Student: What surface does this nanobody cover on its target, a head-to-tail adaptor from Eubacteriales?

Target sequence: MAYADYAFYSGTWHGTMPEADFDKWADRASLEIDRVTFDRAADAPDNMSKRLQLCCCALADQLEAWAALDAKTQAGAVASENVDGYSVSWRDGGTPAAMRADRQSVLSGICSDYLTYPENLMYTGVWRP

Starting nanobody: EVQLVESGGGLVQPGGSLRLSCAASGFTYKIGIMSWVRQAPGKGLEWIGTIGSRGTTEYNPSLKSLVTISRDNSKNTLYLQMNSLRAEDTATYYCAAEEYETDDDSYYAMEYWGQGTTVTVSS

Here is the predicted structure of the unmutated complex.
């Protein structure tokens, strides 16, 4: 199902999530990989296998970090515009559409780091501007 | 022998809807991504959207609310549903498809294009 299992996450990636949390986020990370590769990742050549596992782990950690941040914002635990040079407003938040766009860009950037070499699974051809 | 044949074009009134089809045949390997692209008279190519082999879809943001792409892998057919058509949607609509095959150490891919089907939106 997911491109990485917990043994890889804990043993090779050295991730710190409990297994149940990783299983949840790895499934969502794998959907993101399918999205940016237009389903190519399922048929990827063997020389991409480790890069798919690494990408899955990186995405899972990012998604978990955002879920933790969102939980604090929903709980109203902090109402501040600035924290150590990073601006966070949990009372007003950013617009949902703008936040989703920024997060999608981050996820796509992570995927680009892993999935465009040695084979570019994110290639969309010359017909795309 | 690879062929992509678009159909379903024609004359439609503004505000109308139209469904285009692209029938794929003659592929030796797997059909990967498939795409719709259009070209208005005297203009360059404009990407409409792309769909993966398992249904993962992405659209041109400026067209996203007006179009829906789907595919039926049992018939090797790509579809474009267009709604609320305007004069500026007048164009030749092209289908493109990736043929691909992978083995343990290599990746084969080739891109094919159809001849297009013409849609005219006119009152």
């Amino acid at each position: 199902m997911a491109y990485a299992d917990y043994a890889f996450y804990s043993g090779t990636w050295h991730g710190t999530m409990p297994e149940a949390d990783f299983d949840k986020w790895a499934d969502r990370a794998s959907l993101e990989i399918d999205r940016v590769t237009f389903d190519r990742a399922a048929d990827a050549p063997d020389n991409m296998s480790k890069r798919l596992q690494l990408c899955c782990c990186a995405l899972a950690d990012q998604l978990e970090a955002w879920a933790a941040l969102d939980a604090k914002t929903q709980a109203g635990a902090v109402a501040s515009e600035n924290v150590d040079g990073y601006s966070v407003s949990w009372r007003d938040g950013g617009t949902p559409a703008a936040m989703r766009a920024d997060r999608q860009s981050v996820l796509s950037g992570i995927c680009s780091d892993y999935l465009t070499y040695p084979e570019n699974l994110m290639y969309t051809g010359v017909w795309r501007p | 022998e690879v062929q992509l044949v678009e159909s379903g074009g024609g004359l439609v009134q503004p505000g109308g809807s139209l469904r285009l089809s692209c029938a794929a045949s003659g592929f030796t390997y797997k059909i990967g991504i498939m795409s719709w692209v259009r070209q208005a008279p005297g203009k360059g190519l404009e990407w409409i959207g792309t769909i993966g082999s398992r249904g993962t879809t992405e659209y041109n943001p400026s067209l996203k609310s007006l179009v829906t792409i789907s595919r039926d892998n049992s018939k090797n057919t790509l579809y474009l549903q267009m709604n609320s058509l305007r004069a500026e949607d007048t164009a030749t609509y092209y289908c493109a498809a990736e043929e691909y095959e992978t083995d343990d150490d290599s990746y084969y891919a080739m891109e094919y294009w159809g001849q297009g089907t013409t849609v005219t939106v006119s009152s």

Tutor: It covers a stretch of helix and loop around target Phe38, Asp39, Arg40 and Asp43, along with target Trp127 near the chain's end. Every structure and binding outcome we discuss is computed, not measured. Numbering runs sequentially along each chain, and residues belong to the nanobody unless marked as the target's.

Student: What do Thr50Tyr and Thr56Ile in CDR2 do, together with Thr102Gln in CDR3?

Tutor: Predicted affinity is lower than at the start. Thr50 and Thr56 originally rest against target Phe38, while Thr56 and Thr102 hydrogen-bond to target Asp39 and Asp43, respectively. The candidate has no reliable pose, so crowding and lost hydrogen bonds are only possible explanations.

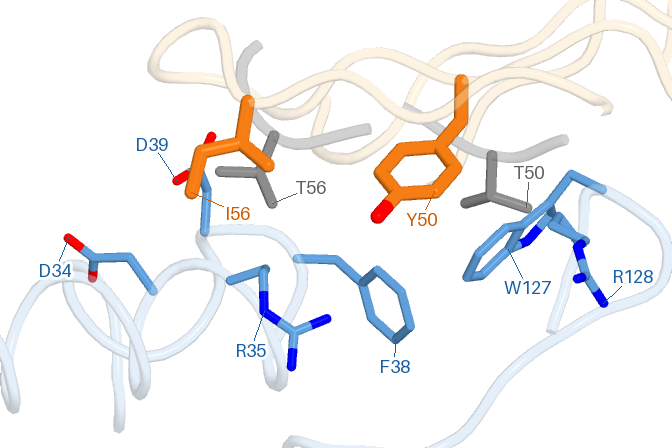
Thr56Ile and Thr50Tyr near target Phe38 and Asp39, with old side chains gray, new ones orange and target residues blue. Each close-up shows one of several predicted models, with close polar atoms joined by dashes; the text goes by what most predictions agree on, which may be fewer bonds.

Student: How about Ser35Arg, Arg54Lys and Tyr107Val, one in each CDR?

Tutor: By the model, this candidate is less likely to bind. In the starting design, Ser35 touches target Trp127, Arg54 meets target Asp39, and Tyr107 grazes target Arg40. The new arrangement is uncertain, though arginine may be too long for serine's place.

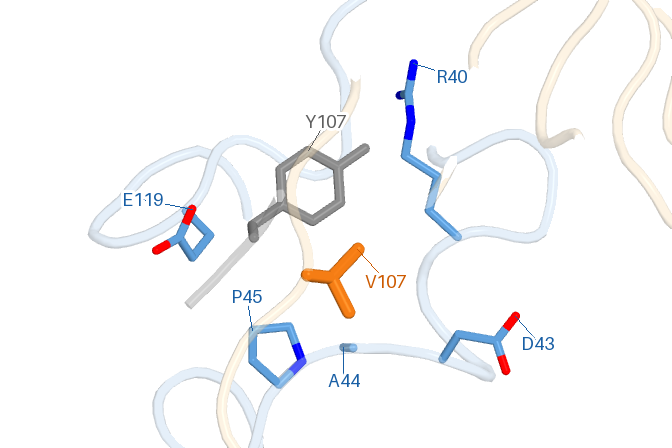
Tyr107Val near target Arg40, Pro45 and Glu119.

Student: And Thr56Lys, Thr57Val and Asp103Asn?

Tutor: Predicted affinity is far lower, with no dependable pose. Thr57 in CDR2 and Asp103 in CDR3 hardly reach the target, so suspicion falls on losing Thr56, whose hydroxyl suits the carboxylate of target Asp39. That replacement is not isolated, however.

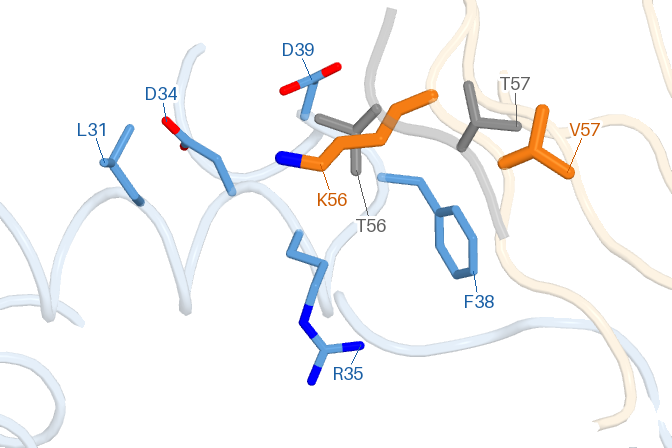
Thr56Lys and Thr57Val near target Arg35, Phe38 and Asp39.

Student: What about Tyr100Phe, Asp104Ser and Asp105Gly, all in CDR3?

Tutor: Predicted affinity is about the same. Phe100 still leans on target Asp43 but loses tyrosine's hydrogen bond. Ser104 removes a negative charge near target Asp46 without forming a steady contact, and Gly105 only skims the surface. Losses and gains may cancel.

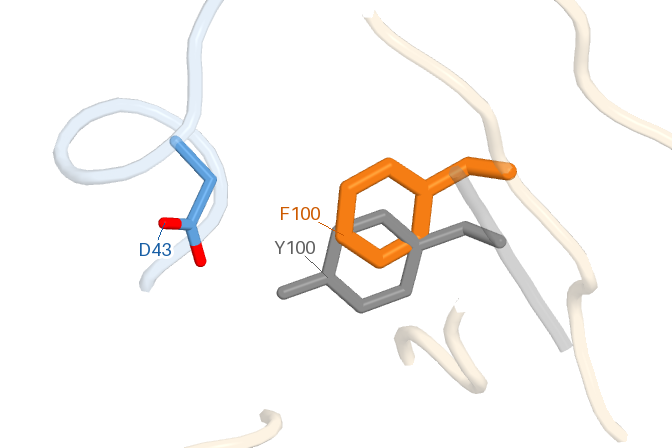
Tyr100Phe beside target Asp43.

Student: What does Thr50Val do alone?

Tutor: It leaves the nanobody about as likely to bind, by the model. Valine resembles threonine in shape and also sits against target Phe38, suggesting that the hydroxyl is dispensable here.

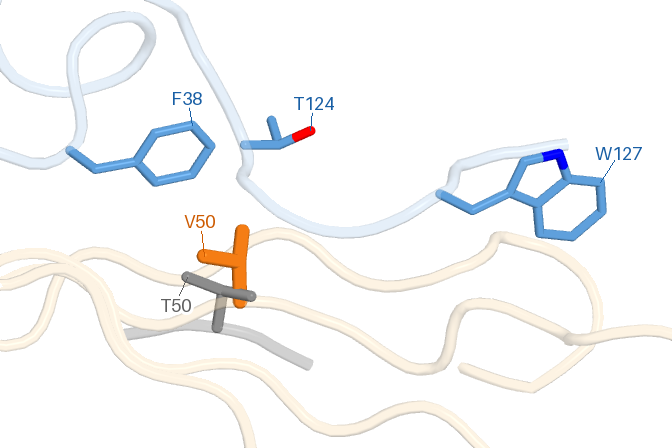
Thr50Val near target Phe38 and Trp127.

Student: And Arg54Tyr?

Tutor: Predicted affinity hardly moves. Tyrosine keeps the packing and backbone hydrogen bond with target Asp39, and adds a hydrogen bond to target Asp43 without evident benefit. The backbone may matter more here than the positive charge.

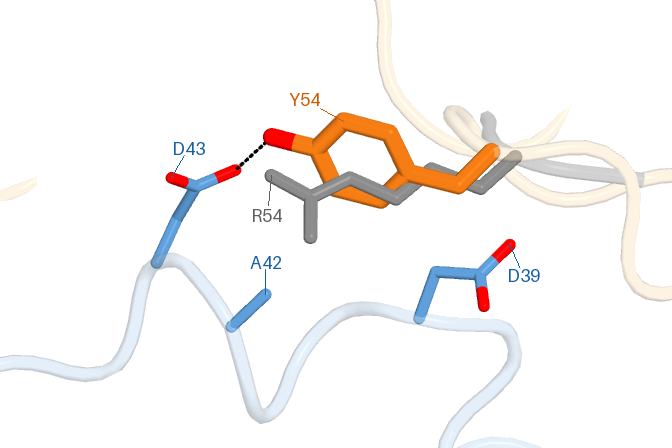
Arg54Tyr near target Asp39, Ala42 and Asp43.

Student: What happens with Gly52Lys in CDR2?

Tutor: Binding becomes far less likely, by the model. Gly52 lies just within reach of target Phe38 and Asp39. No trustworthy pose emerges with lysine, perhaps because there is no room for a long side chain.

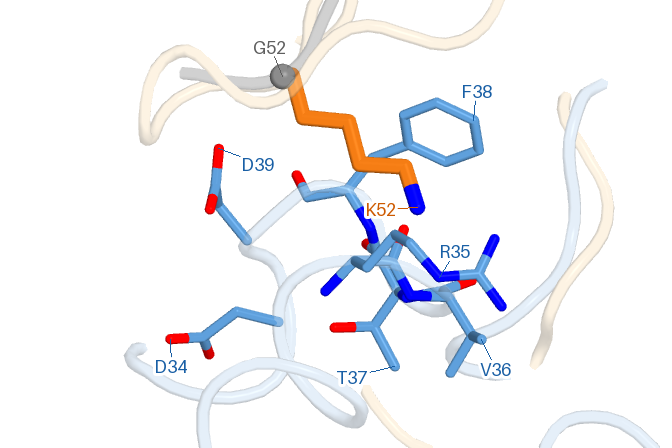
Gly52Lys laid onto the earlier design's pose, near target Phe38 and Asp39.

Student: And Ser106Leu in CDR3?

Tutor: Predicted affinity is essentially unchanged. Serine brushes target Pro45, whereas leucine finds no lasting partner. Thr102 also loses its hydrogen bond to the backbone of target Asp43, apparently at little cost.

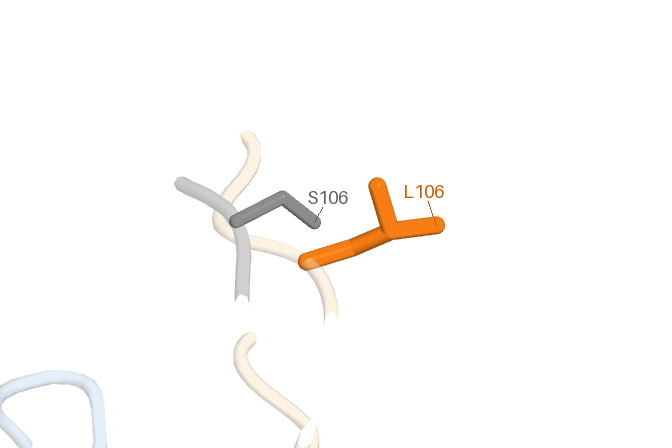
Ser106Leu, with no target residue close enough to be drawn.

Student: How do Thr50Trp, Glu98Tyr and Asp105Ser fare?

Tutor: Their predicted affinity is far lower. Glu98 in CDR3 originally forms a salt bridge with target Arg40, which neutral tyrosine cannot reproduce, and tryptophan may crowd target Phe38. With the pose unresolved and the replacements combined, neither cause is established.

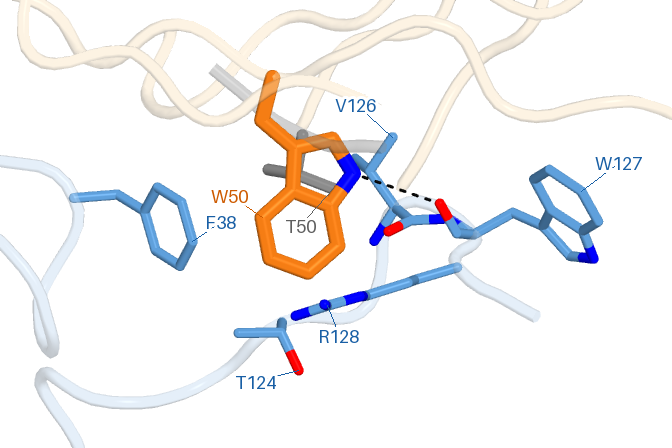
Thr50Trp near target Phe38 and Trp127.

Student: What of Lys30Tyr, Gly55Lys and Glu98Trp?

Tutor: The model makes this candidate much less likely to bind. It gives up the charges that pair Lys30 in CDR1 with target Asp43 and Glu98 with target Arg40. Replacing Gly55 might also disturb its backbone bond to target Asp39, but the new contacts are unknown.

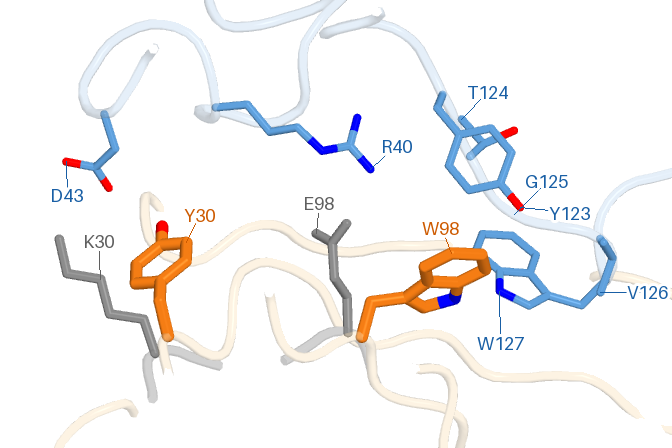
Glu98Trp and Lys30Tyr laid onto the earlier design's pose, near target Arg40 and Asp43.

Student: Still from the starting design, what about Thr56Ser, Glu58Gln and Asp104Ser?

Tutor: Predicted affinity is higher, and this becomes the best design so far, with all three carried forward. Ser56 retains a hydroxyl and the hydrogen bonds to target Asp39. Gln58 in CDR2 stays against target Phe38 and adds a hydrogen bond to the backbone of target Arg35, plausibly because its amide can donate one where glutamate cannot.

Ser104 removes the like charge beside target Asp46 and makes backbone-to-backbone hydrogen bonds with target Asp46 and Asn47. The same replacement brings no gain alongside Tyr100Phe and Asp105Gly, so context may matter, and the credit belongs to the group.

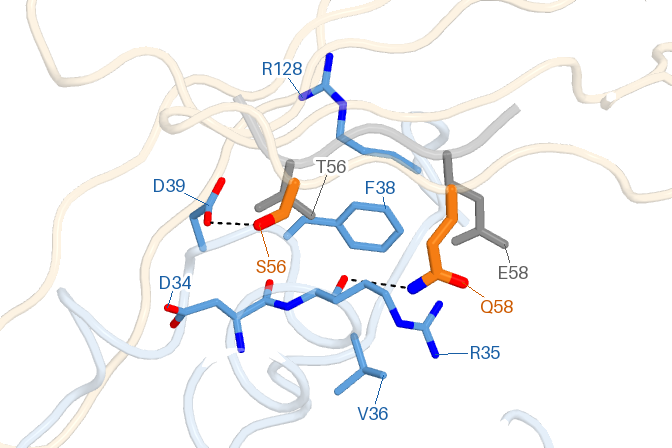
Thr56Ser and Glu58Gln near target Arg35, Phe38 and Asp39.

Student: On that design, what do Ser35Thr, Thr50Gln and Asp105Glu do?

Tutor: They lower predicted affinity sharply. Beforehand, Ser35 touches target Val126, Thr50 touches target Phe38, and the Asp105 backbone bonds to target Asn47. Each replacement is larger and could spoil a close fit, though no reliable pose shows this.

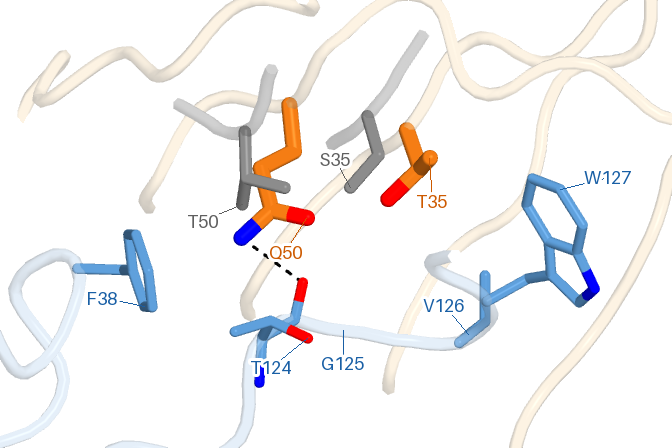
Thr50Gln and Ser35Thr near target Phe38, Val126 and Trp127.

Student: And Ile33Pro in CDR1?

Tutor: Predicted affinity is far higher, so Pro33 joins the best design so far. Isoleucine lies against target Phe38 and Thr124, while proline lies against target Phe38 and Arg40. Elsewhere, Arg54 gains contact with target Ala42 and Gln58 gains a hydrogen bond to target Arg35, although Ser56 leaves target Phe38. Proline's compact ring restricts the backbone, which may help the neighboring loops settle onto this surface.

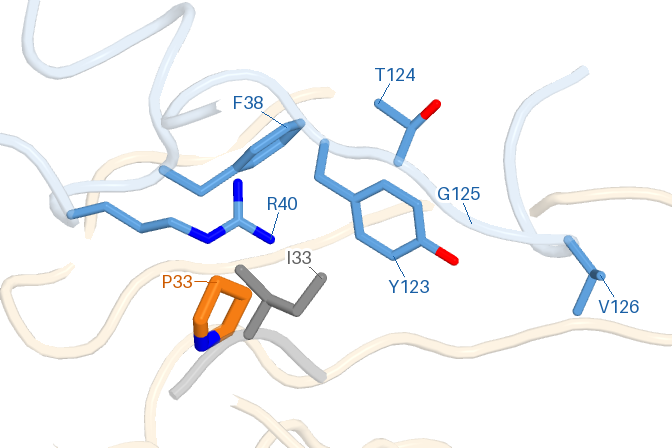
Ile33Pro near target Phe38, Arg40 and Thr124.

Student: What follows from Thr50Ser, Gln58Leu and Ser104Lys?

Tutor: By the model, this is less likely to bind than the best design so far. Ser50 still meets target Phe38. Leu58 keeps packing but cannot reproduce glutamine's hydrogen bonds to target Arg35, and Lys104 loses the backbone pairing with target Asp46 and Asn47. The nanobody shifts, and new contacts with target Thr124 and Val126 apparently fail to compensate.

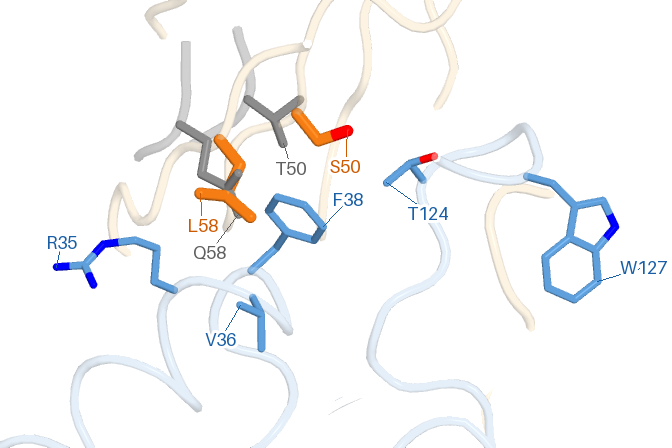
Gln58Leu and Thr50Ser near target Arg35, Val36 and Phe38.

Student: How does Gly52Arg fare?

Tutor: Predicted affinity is much lower, and the nanobody cannot be placed with confidence. As with lysine, a long, charged side chain probably does not fit where glycine approaches target Phe38 and Asp39, despite the nearby negative charge.

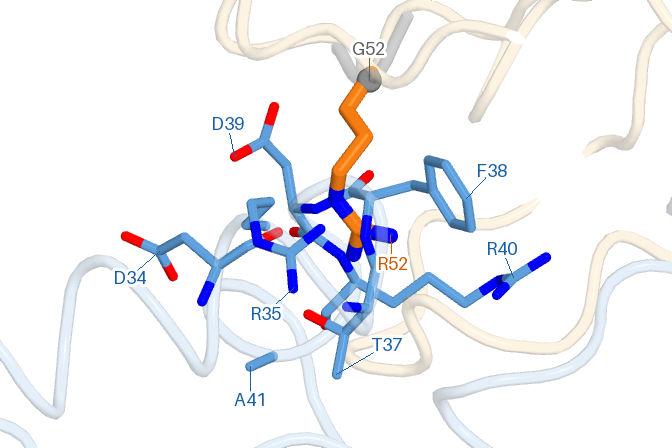
Gly52Arg laid onto the earlier design's pose, near target Phe38 and Asp39.

Student: And Ser56Tyr?

Tutor: That candidate is far less likely to bind, by the model. Tyrosine lies against target Asp34, Arg35 and Asp39, but positions 55 and 56 both lose their hydrogen bonds to target Asp39. The ring seems to displace the loop, and a new salt bridge from Arg54 to target Asp34 in the shifted pose does not rescue it.

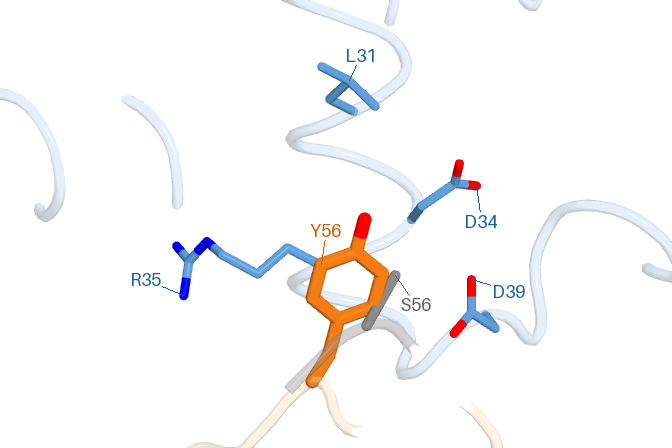
Ser56Tyr near target Asp34, Arg35 and Asp39.

Student: Which design is best overall?

Tutor: The one carrying Ile33Pro, Thr56Ser, Glu58Gln and Asp104Ser. Its predicted affinity is far higher than at the start, and its interface is modelled with confidence.

Its sequence: EVQLVESGGGLVQPGGSLRLSCAASGFTYKIGPMSWVRQAPGKGLEWIGTIGSRGSTQYNPSLKSLVTISRDNSKNTLYLQMNSLRAEDTATYYCAAEEYETDSDSYYAMEYWGQGTTVTVSS

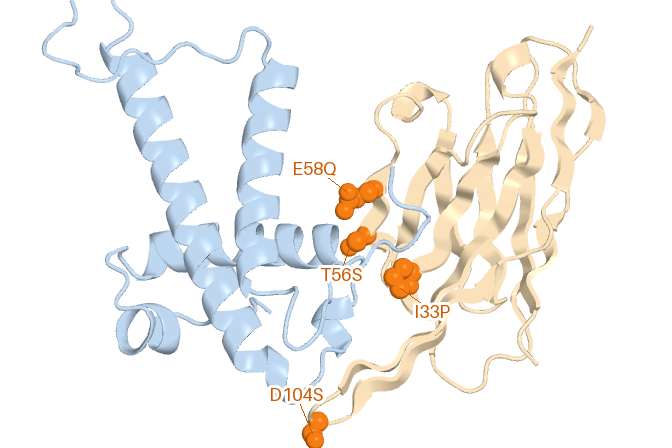
The whole final complex, with the target pale blue, the nanobody pale orange and side chains that differ from the start as orange spheres.

Student: So what does this target want from a binder?

Tutor: The predictions favor compact side chains around target Phe38: proline at nanobody position 33, the clearest individual gain, and threonine or similarly shaped valine at 50. Near target Asp39, they favor glycine at 52, backbone hydrogen bonds from 54 through 56, and a small hydroxyl side chain at 56. Glutamine at 58 and serine at 104 are supported as part of a group.

The best model also pairs Lys30 with target Asp43 and Glu98 with target Arg40, and gathers Ser35 and framework Val37, Trp47 and Trp113 around target Trp127, though no candidate isolates those contributions. The predictions argue against long side chains at 52 and a bulky ring at 56 and, less directly, against enlarging position 50 or giving up the salt bridges.